Editing a minibinder against a carboxymuconolactone decarboxylase-like protein

The surface covered by the binder was a largely helical face of a bacterial carboxymuconolactone decarboxylase-like domain-containing protein, where aromatic and aliphatic side chains lay among polar and charged ones. The binder, a 75-residue miniprotein, met it mainly with its first and third helices. All structures here were computed rather than measured, so every effect on binding is a prediction.

Target sequence: MSIERIDFAKVAPAAMQPFYSVEKYLGQCPLEPNLVELVKLRASQINGCGYCLDMHTKAARQNGENEQRLDVLNGWREVNLYSSRERAALAWTESLTLLSNNNVPDEVYEPLEKNFSETEIVDLTVLIAQINSWNRLAIALRKPLPVDAT

Starting binder: SDDRFFSYFLIRIMKDEMDFMEEVADKHGEVKDLFKRLKEAFENGDYSEAYDVFDEFLDIFEEILEAEDDDDDDQ

Predicted structure:
Amino acid sequence: MSIERIDFAKVAPAAMQPFYSVEKYLGQCPLEPNLVELVKLRASQINGCGYCLDMHTKAARQNGENEQRLDVLNGWREVNLYSSRERAALAWTESLTLLSNNNVPDEVYEPLEKNFSETEIVDLTVLIAQINSWNRLAIALRKPLPVDAT
Amino acid sequence: SDDRFFSYFLIRIMKDEMDFMEEVADKHGEVKDLFKRLKEAFENGDYSEAYDVFDEFLDIFEEILEAEDDDDDDQ
């Protein structure tokens, strides 16, 4: 059984305020909301963050995301359900989430240059860093996942 | 609900903390009016106001925590 270690939002509100501020920025940046949620979900799959998977699956559905695209997201390379822009962002997400396993090679970066402006590439990179940080907080401090009513 | 200024995630974070903020407001009168404003902002769908109030609440709550921690110095 996993018991919450620390309720970080209640214990350290000053530490969390910058995280909320970055979320506010990301909610208004030029990246399209459906892309943002695919990125958050892919990082959360790799890191195994159940709380973040639940949160961002619900957010994606609220945005009208297709259920099949959510169901097969971790197999995105093997299916024709994602645009070139989405595929570039997903590869970037994987490379930066598994950063210790690679040097972010040119074959991952070059498709970004074709699909995103320089500002969008920075926003995407901030987004990936931010979701990885949320994954770490939730996993390390054992953020509870409420069970949905049946 | 496709509010780019306030993502679903940020709105959910604020809503999930409402019960906790109510508990703090019940114990600490200095934030009671602030909590009332937060509830009204959500009821009106004014998420910009809700975030501003939420941010201010966190500032005051941090001060409350610091005062309580000063009373309990032991490790």
């Amino acid at each position: 059984m996993s018991i919450e270690r620390i309720d970080f939002a209640k214990v350290a509100p000053a530490a969390m305020q910058p995280f909320y501020s970055v979320e506010k920025y990301l909610g208004q940046c030029p990246l399209e909301p459906n892309l943002v949620e695919l990125v958050k979900l892919r990082a959360s799959q790799i890191n195994g963050c159940g709380y973040c998977l639940d949160m961002h699956t619900k957010a994606a559905r609220q945005n009208g995301e297709n259920e099949q695209r959510l169901d097969v997201l971790n197999g995105w390379r093997e299916v024709n359900l994602y645009s070139s822009r989405e595929r570039a962002a997903l590869a970037w997400t994987e490379s930066l989430t598994l950063l210790s396993n690679n040097n972010v090679p040119d074959e991952v970066y070059e498709p970004l240059e074709k699909n995103f402006s320089e500002t969008e590439i920075v926003d995407l990179t901030v987004l990936i860093a931010q979701i990885n940080s949320w994954n770490r907080l939730a996993i390390a401090l054992r953020k509870p996942l409420p069970v949905d009513a049946t | 609900s496709d509010d780019r200024f306030f993502s679903y995630f940020l709105i959910r974070i604020m809503k999930d903390e409402m019960d906790f903020m109510e508990e703090v407001a019940d114990k600490h009168g200095e934030v009671k009016d602030l909590f009332k404003r937060l509830k009204e902002a959500f009821e009106n769908g004014d998420y910009s106001e809700a975030y501003d109030v939420f941010d201010e609440f966190l500032d005051i709550f941090e001060e409350i925590l610091e005062a309580e921690d000063d009373d309990d110095d032991d490790q």

Each mutant was built from, and compared with, the best design up to that point, called the template. Edited residues always belong to the binder.

1. Arg12 to Met and Glu62 to His together had a neutral predicted effect. Met12 rested against the target's Met55 as arginine had, while His62 kept the glutamate's contact with target Ala14 but not with Pro13. The starting design remained the template.

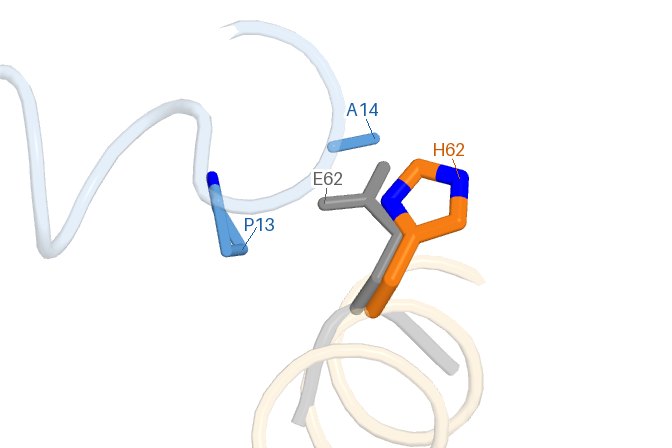
Glu62 to His beside target Pro13 and Ala14, with the old side chain gray, the new one orange and target residues blue. Dashes in these pictures mark polar contacts in a single prediction; the discussion ignores those that don't recur across predictions.

2. For Asp55 to Ile, the predicted effect was negligible, and the edit was not kept. The aspartate had hydrogen-bonded to target Gln17, whereas isoleucine only grazed Gln17 and Tyr20. Those exposed hydrogen bonds may have been worth little, since water can supply similar ones.

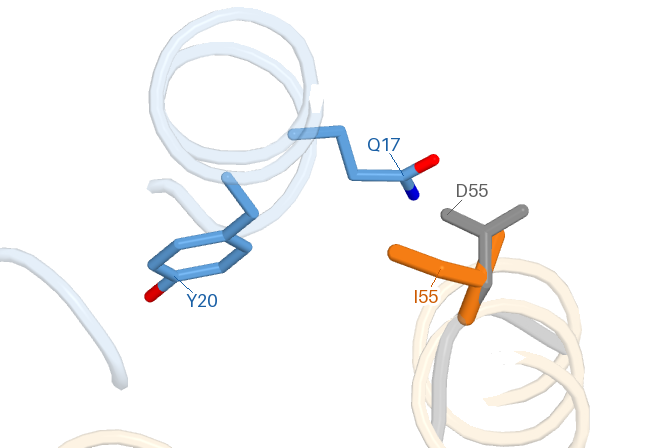
Asp55 to Ile with target Gln17 and Tyr20.

3. Phe5 to Thr with Leu65 to Arg had a positive predicted effect, and this mutant became the template. In a binder loop, Phe5 had leaned on target Lys24, while Thr5 just brushed Gly27. On the third helix, Leu65's contact with target Pro13 gave way to a hydrogen bond from arginine to the backbone of target Val11. Either edit could have supplied the gain.

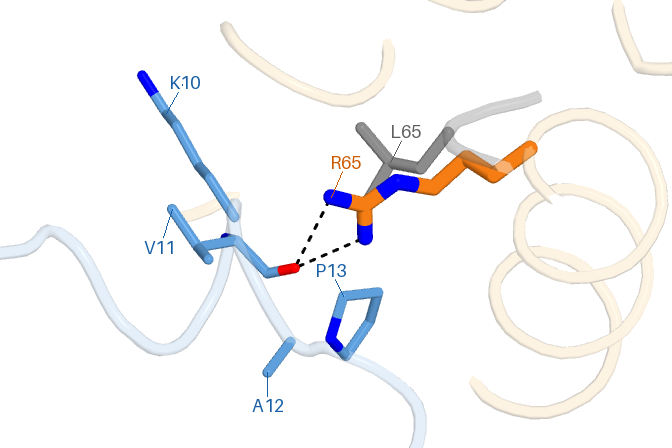
Leu65 to Arg with target Lys10, Val11, Ala12 and Pro13.

4. The predicted effect of Leu10 to Val was negative, so the template stood. Leucine had lain against target Tyr20 and Lys24; valine met Tyr20 and Glu23, and the binder shifted. Despite new contacts elsewhere, binder Tyr8 left target Ala59 and Gln62, and binder Phe9 left target Glu23. Leucine's extra length probably helped seat the first helix.

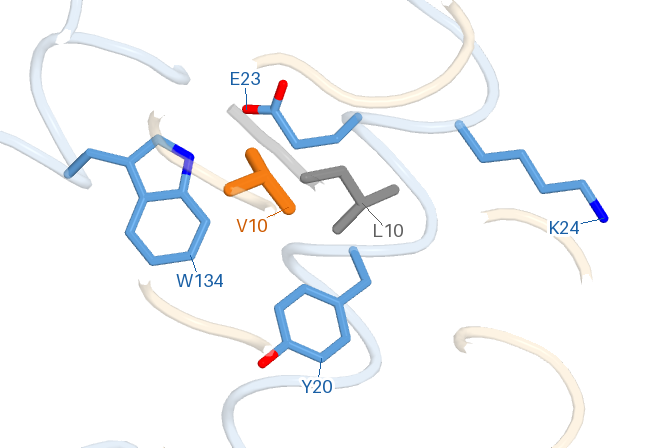
Leu10 to Val with target Tyr20, Glu23, Lys24 and Trp134.

5. Combining Phe9 to Leu, Leu10 to Phe, Phe20 to Tyr and Phe61 to Arg gave a strongly negative predicted effect, and the set was discarded. The old residues had all touched the target: Phe9 at Glu23, Met55, His56 and Trp134, Leu10 at Tyr20 and Lys24, Phe20 at Lys10, and Phe61 at Pro13. The mutant could not be placed reliably, leaving the responsible edit unknown.

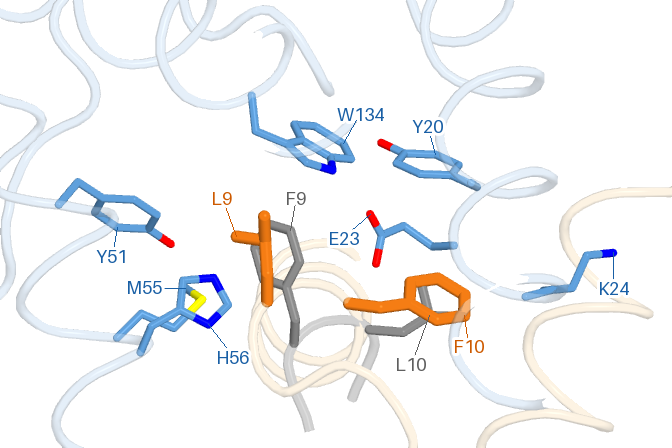
Phe9 to Leu and Leu10 to Phe with target residues including Tyr20, Met55, His56 and Trp134.

6. Tyr8 to Asn with Phe20 to Lys was strongly negative in its predicted effect and was dropped. Tyr8 had spread across target Met55, Lys58, Ala59 and Gln62, an area asparagine is too small to cover, and Lys20 would bring a like charge toward target Lys10. Either might have hurt, but there was no dependable model of the complex to consult.

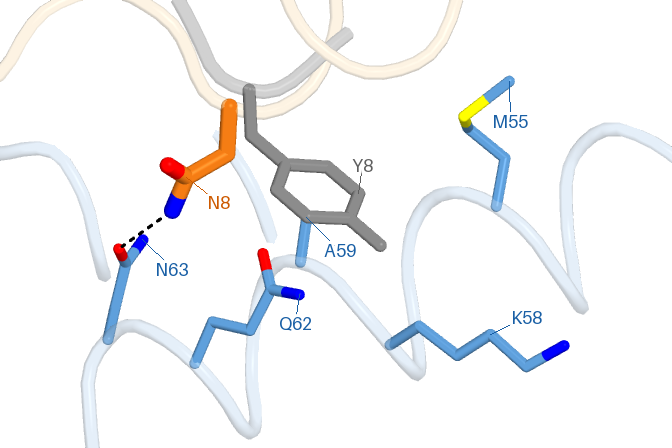
Tyr8 to Asn with target Met55, Lys58, Ala59, Gln62 and Asn63.

7. Phe9 to Tyr, Arg12 to Pro, Tyr51 to Phe and Arg65 to Phe had a large negative predicted effect, leaving the template unchanged. The binding position became uncertain. Proline may have broken the first helix beside target Met55, and phenylalanine could not repeat Arg65's hydrogen bond to target Val11. The hydroxyl added near target Trp134 and the one removed near target Lys24 were further suspects.

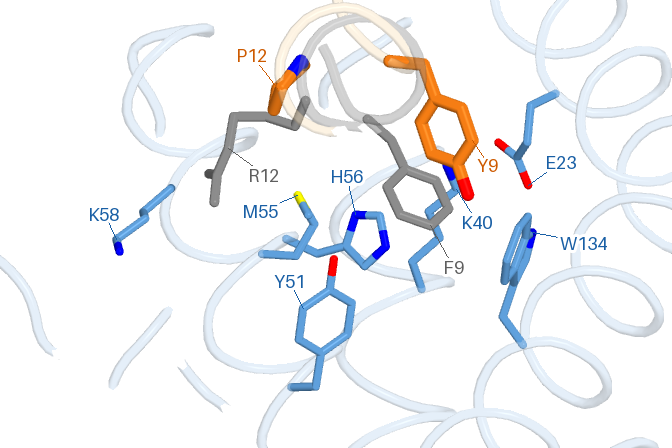
Phe9 to Tyr and Arg12 to Pro, laid onto the earlier design's pose, with target residues including Met55, His56, Lys58 and Trp134.

8. With Glu62 to Asn, the predicted effect was positive, and the edit entered the template. Asparagine preserved the contact with target Ala14 and added a hydrogen bond to target Gln17, while binder Leu10 picked up target Glu23. A short amide, able to both donate and accept hydrogen bonds, apparently suited this spot.

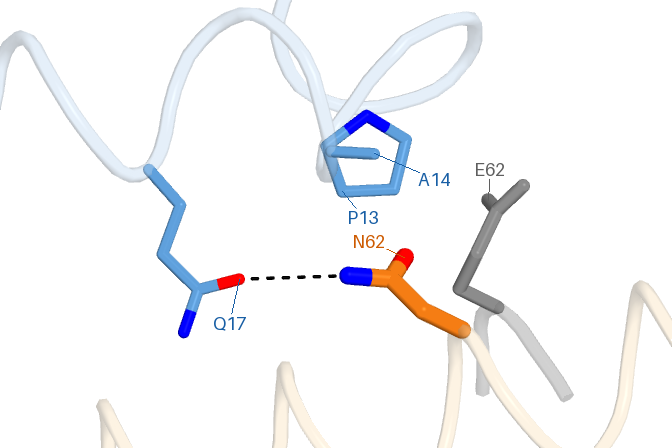
Glu62 to Asn with target Pro13, Ala14 and Gln17.

9. Leu58 to Ile plus Phe61 to Trp produced a negative predicted effect, and neither was retained. Leu58 had touched target Gln17 and Tyr20, whereas isoleucine touched Pro13 and Gln17. Trp61 stayed against target Pro13, and a salt bridge from binder Glu23 to target Lys10 disappeared. Lost cover on target Tyr20 or the larger ring could explain the decline.

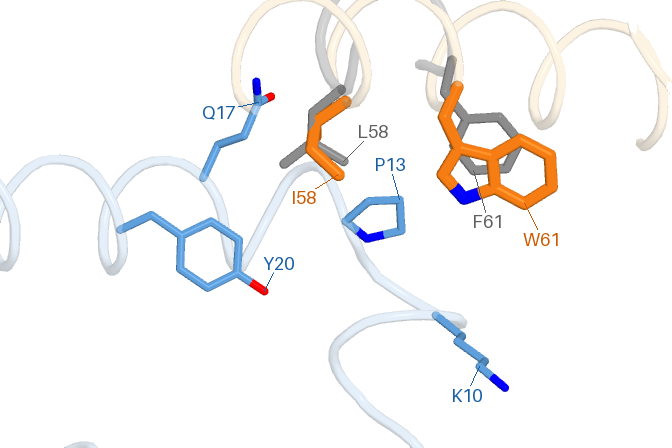
Leu58 to Ile and Phe61 to Trp with target Lys10, Pro13, Gln17 and Tyr20.

10. Leu38 to Phe had a positive predicted effect and was carried forward. Neither side chain, on the second helix, made lasting contact with the target, and the only difference at the interface was that binder Arg12 neared the like-charged target Lys58. The contacts did not explain the gain; better packing within the binder is one possibility.

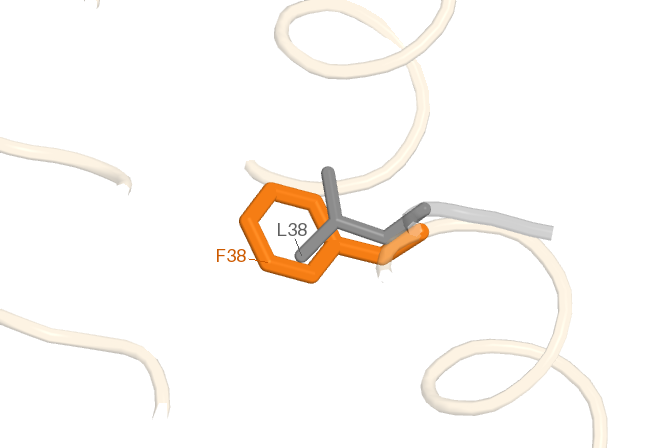
Leu38 to Phe, with no target residue near enough to be drawn.

11. For Tyr51 to Gln with Phe61 to Glu, the predicted effect was sharply negative, and the template was kept. The rings had rested on target Lys24 and Pro13 respectively, which their polar replacements hardly reached. Binder Asp52 also lost its salt bridge to target Lys24, and binder Phe54 left target Tyr20. The third helix seemed to have loosened, and new contacts from binder Arg4 and Thr5 did not compensate.

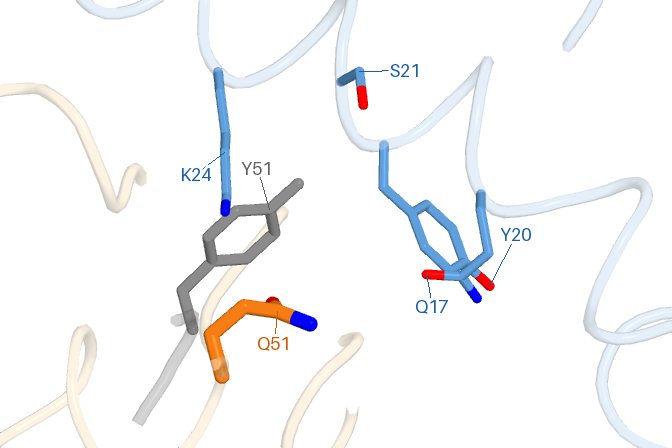
Tyr51 to Gln with target Gln17, Tyr20, Ser21 and Lys24.

12. Arg12 to His left predicted binding essentially unchanged and was not adopted here. Histidine maintained the contact with target Met55 and removed the close approach of like charges at target Lys58, which suggested that this repulsion had cost little.

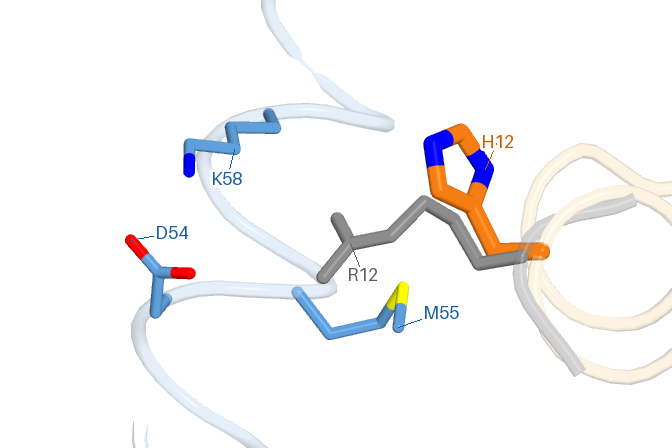
Arg12 to His with target Asp54, Met55 and Lys58.

13. Arg12 to His, Asp16 to Glu, Glu17 to Leu and Phe61 to Leu together had a positive predicted effect, giving a new template. Asp16 had scarcely reached target Tyr51, but the longer glutamate hydrogen-bonded to it and formed a salt bridge with target Lys143. Leu17 settled against target Ala9 and Lys10, which Glu17 had only skimmed. His12 and Leu61 preserved the contacts with target Met55 and Pro13. Since His12 alone had been neutral, the gain probably involved the other edits.

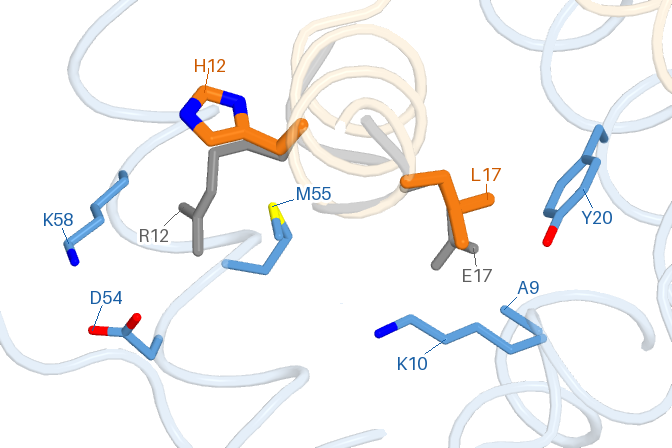
Arg12 to His and Glu17 to Leu with target residues including Ala9, Lys10, Met55 and Lys58.

14. Arg65 to Leu was neutral in its predicted effect, so arginine stayed. Leucine gave up hydrogen bonds to the backbone of target Lys10 and Val11 but still touched Pro13. Those bonds appeared dispensable in this template, a caution against crediting arginine alone for mutant 3.

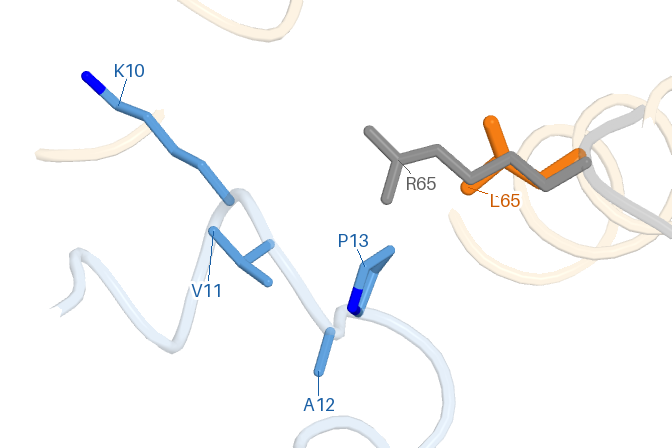
Arg65 to Leu with target Lys10, Val11, Ala12 and Pro13.

15. The predicted effect of Glu16 to Met was negative, and glutamate was retained. Methionine lay against target Lys143 but replaced neither the salt bridge to it nor the hydrogen bond to target Tyr51. As the two side chains are similar in length, the carboxylate was probably what mattered.

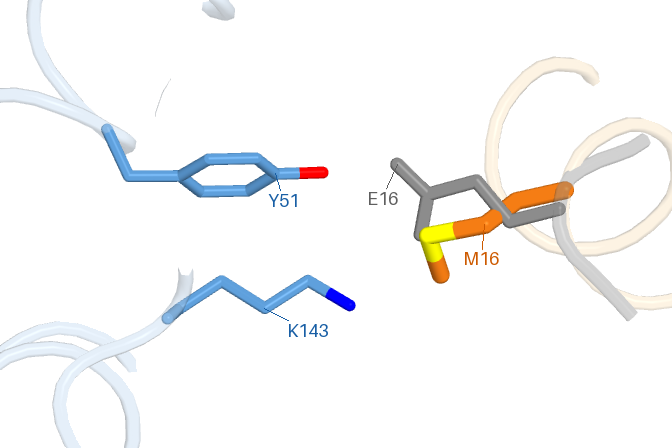
Glu16 to Met with target Tyr51 and Lys143.

16. Phe9 to Gln made no appreciable predicted difference and was not kept. Glutamine contacted the same target residues, Glu23, Met55, His56 and Trp134, and hydrogen-bonded to target Lys40, while binder His12 gained a hydrogen bond to target Tyr51. These polar interactions may have offset the loss of the ring.

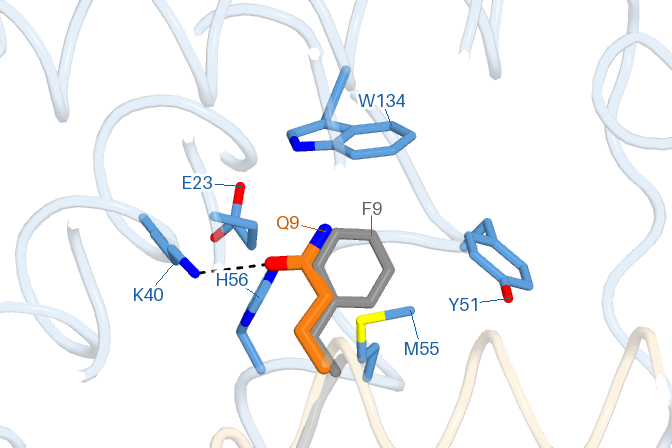
Phe9 to Gln with target Glu23, Lys40, Tyr51, Met55, His56 and Trp134.

17. Phe6 to Val with Ser48 to Asp had a strongly negative predicted effect and was set aside. Neither original residue had held steadily to the target, nor did Val6. Asp48 formed a salt bridge with target Lys24, but binder Asp52 lost its own. Along the first helix, Leu10 left target Tyr20, and Leu17 moved from target Ala9 to Tyr20. This rearrangement may have outweighed the new bridge, though which edit caused it was unclear.

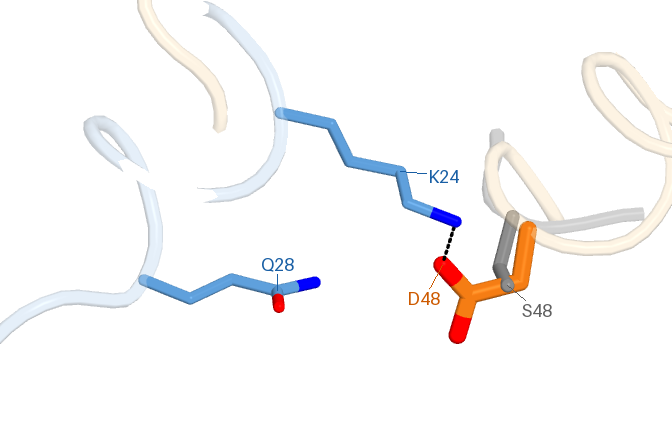
Ser48 to Asp with target Lys24 and Gln28, the old binder laid onto the new pose.

18. For Leu17 to Gln, the predicted effect was neutral, and leucine remained. Contacts with target Ala9 and Lys10 were exchanged for a hydrogen bond to target Tyr20, and binder Arg4 gained one to the backbone of target Cys29. The position seemed able to use either kind of interaction.

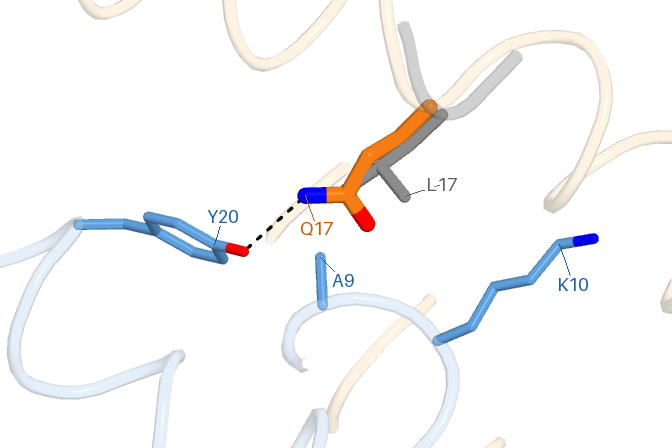
Leu17 to Gln with target Ala9, Lys10 and Tyr20.

19. Phe20 to Val, Phe54 to Trp, Asp59 to Glu and Arg65 to Asn gave a large negative predicted effect and were not adopted. Val20 and Trp54 still met target Lys10 and Tyr20, respectively. Glu59 lost the aspartate's hydrogen bond to target Gln17, and Asn65 lost arginine's bonds to the target backbone and only grazed Pro13. Leucine had managed without those backbone bonds, so their loss alone was an unlikely cause.

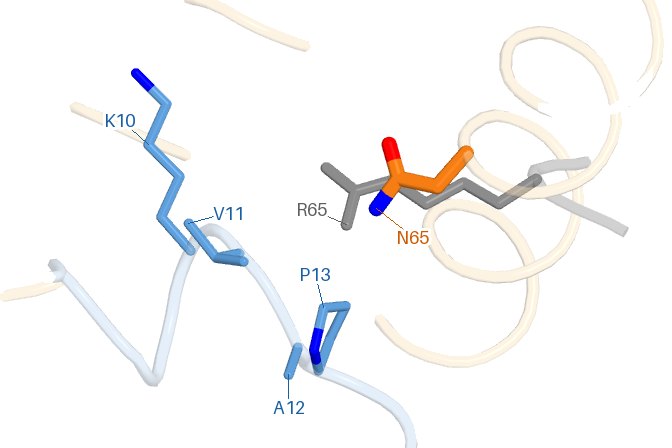
Arg65 to Asn with target Lys10, Val11, Ala12 and Pro13.

The best design overall was mutant 13, which was predicted to be far better than the start and had a confidently modelled interface. It carried Phe5 to Thr, Arg12 to His, Asp16 to Glu, Glu17 to Leu, Leu38 to Phe, Phe61 to Leu, Glu62 to Asn and Leu65 to Arg.

Final binder: SDDRTFSYFLIHIMKELMDFMEEVADKHGEVKDLFKRFKEAFENGDYSEAYDVFDEFLDILNEIREAEDDDDDDQ

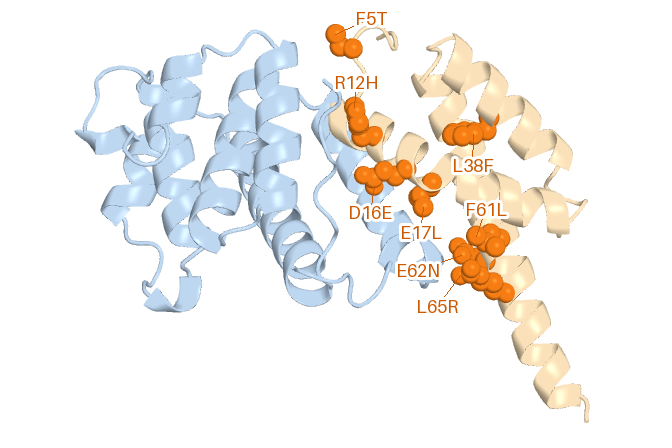
The whole final complex, with the target pale blue, the binder pale orange and side chains that differ from the start as orange spheres.

Against this target, the predictions favor a largely nonpolar contact surface with well-placed polar partners. Binder Leu10, Ile13, Tyr51, Phe54 and Leu58 gathered around target Tyr20, Tyr8 and Phe9 covered the patch around target Met55, Phe20 met target Lys10, and Leu61 covered target Pro13. Single edits most clearly supported leucine over valine at binder position 10, glutamate at 16 for target Tyr51 and Lys143, asparagine at 62 for target Ala14 and Gln17, and phenylalanine at 38, away from the interface. There was more freedom at binder positions 9 (Phe or Gln), 12 (Arg, His or Met), 17 (Leu or Gln), 55 (Asp or Ile) and 65 (Arg or Leu).

The predictions argue against shortening Leu10 or removing the carboxylate of Glu16. Less certainly, because these edits came in groups, they discourage proline in the first helix, smaller polar residues at binder positions 8 and 51, charges at 20 and 61, and changes that disturb the salt bridge between binder Asp52 and target Lys24.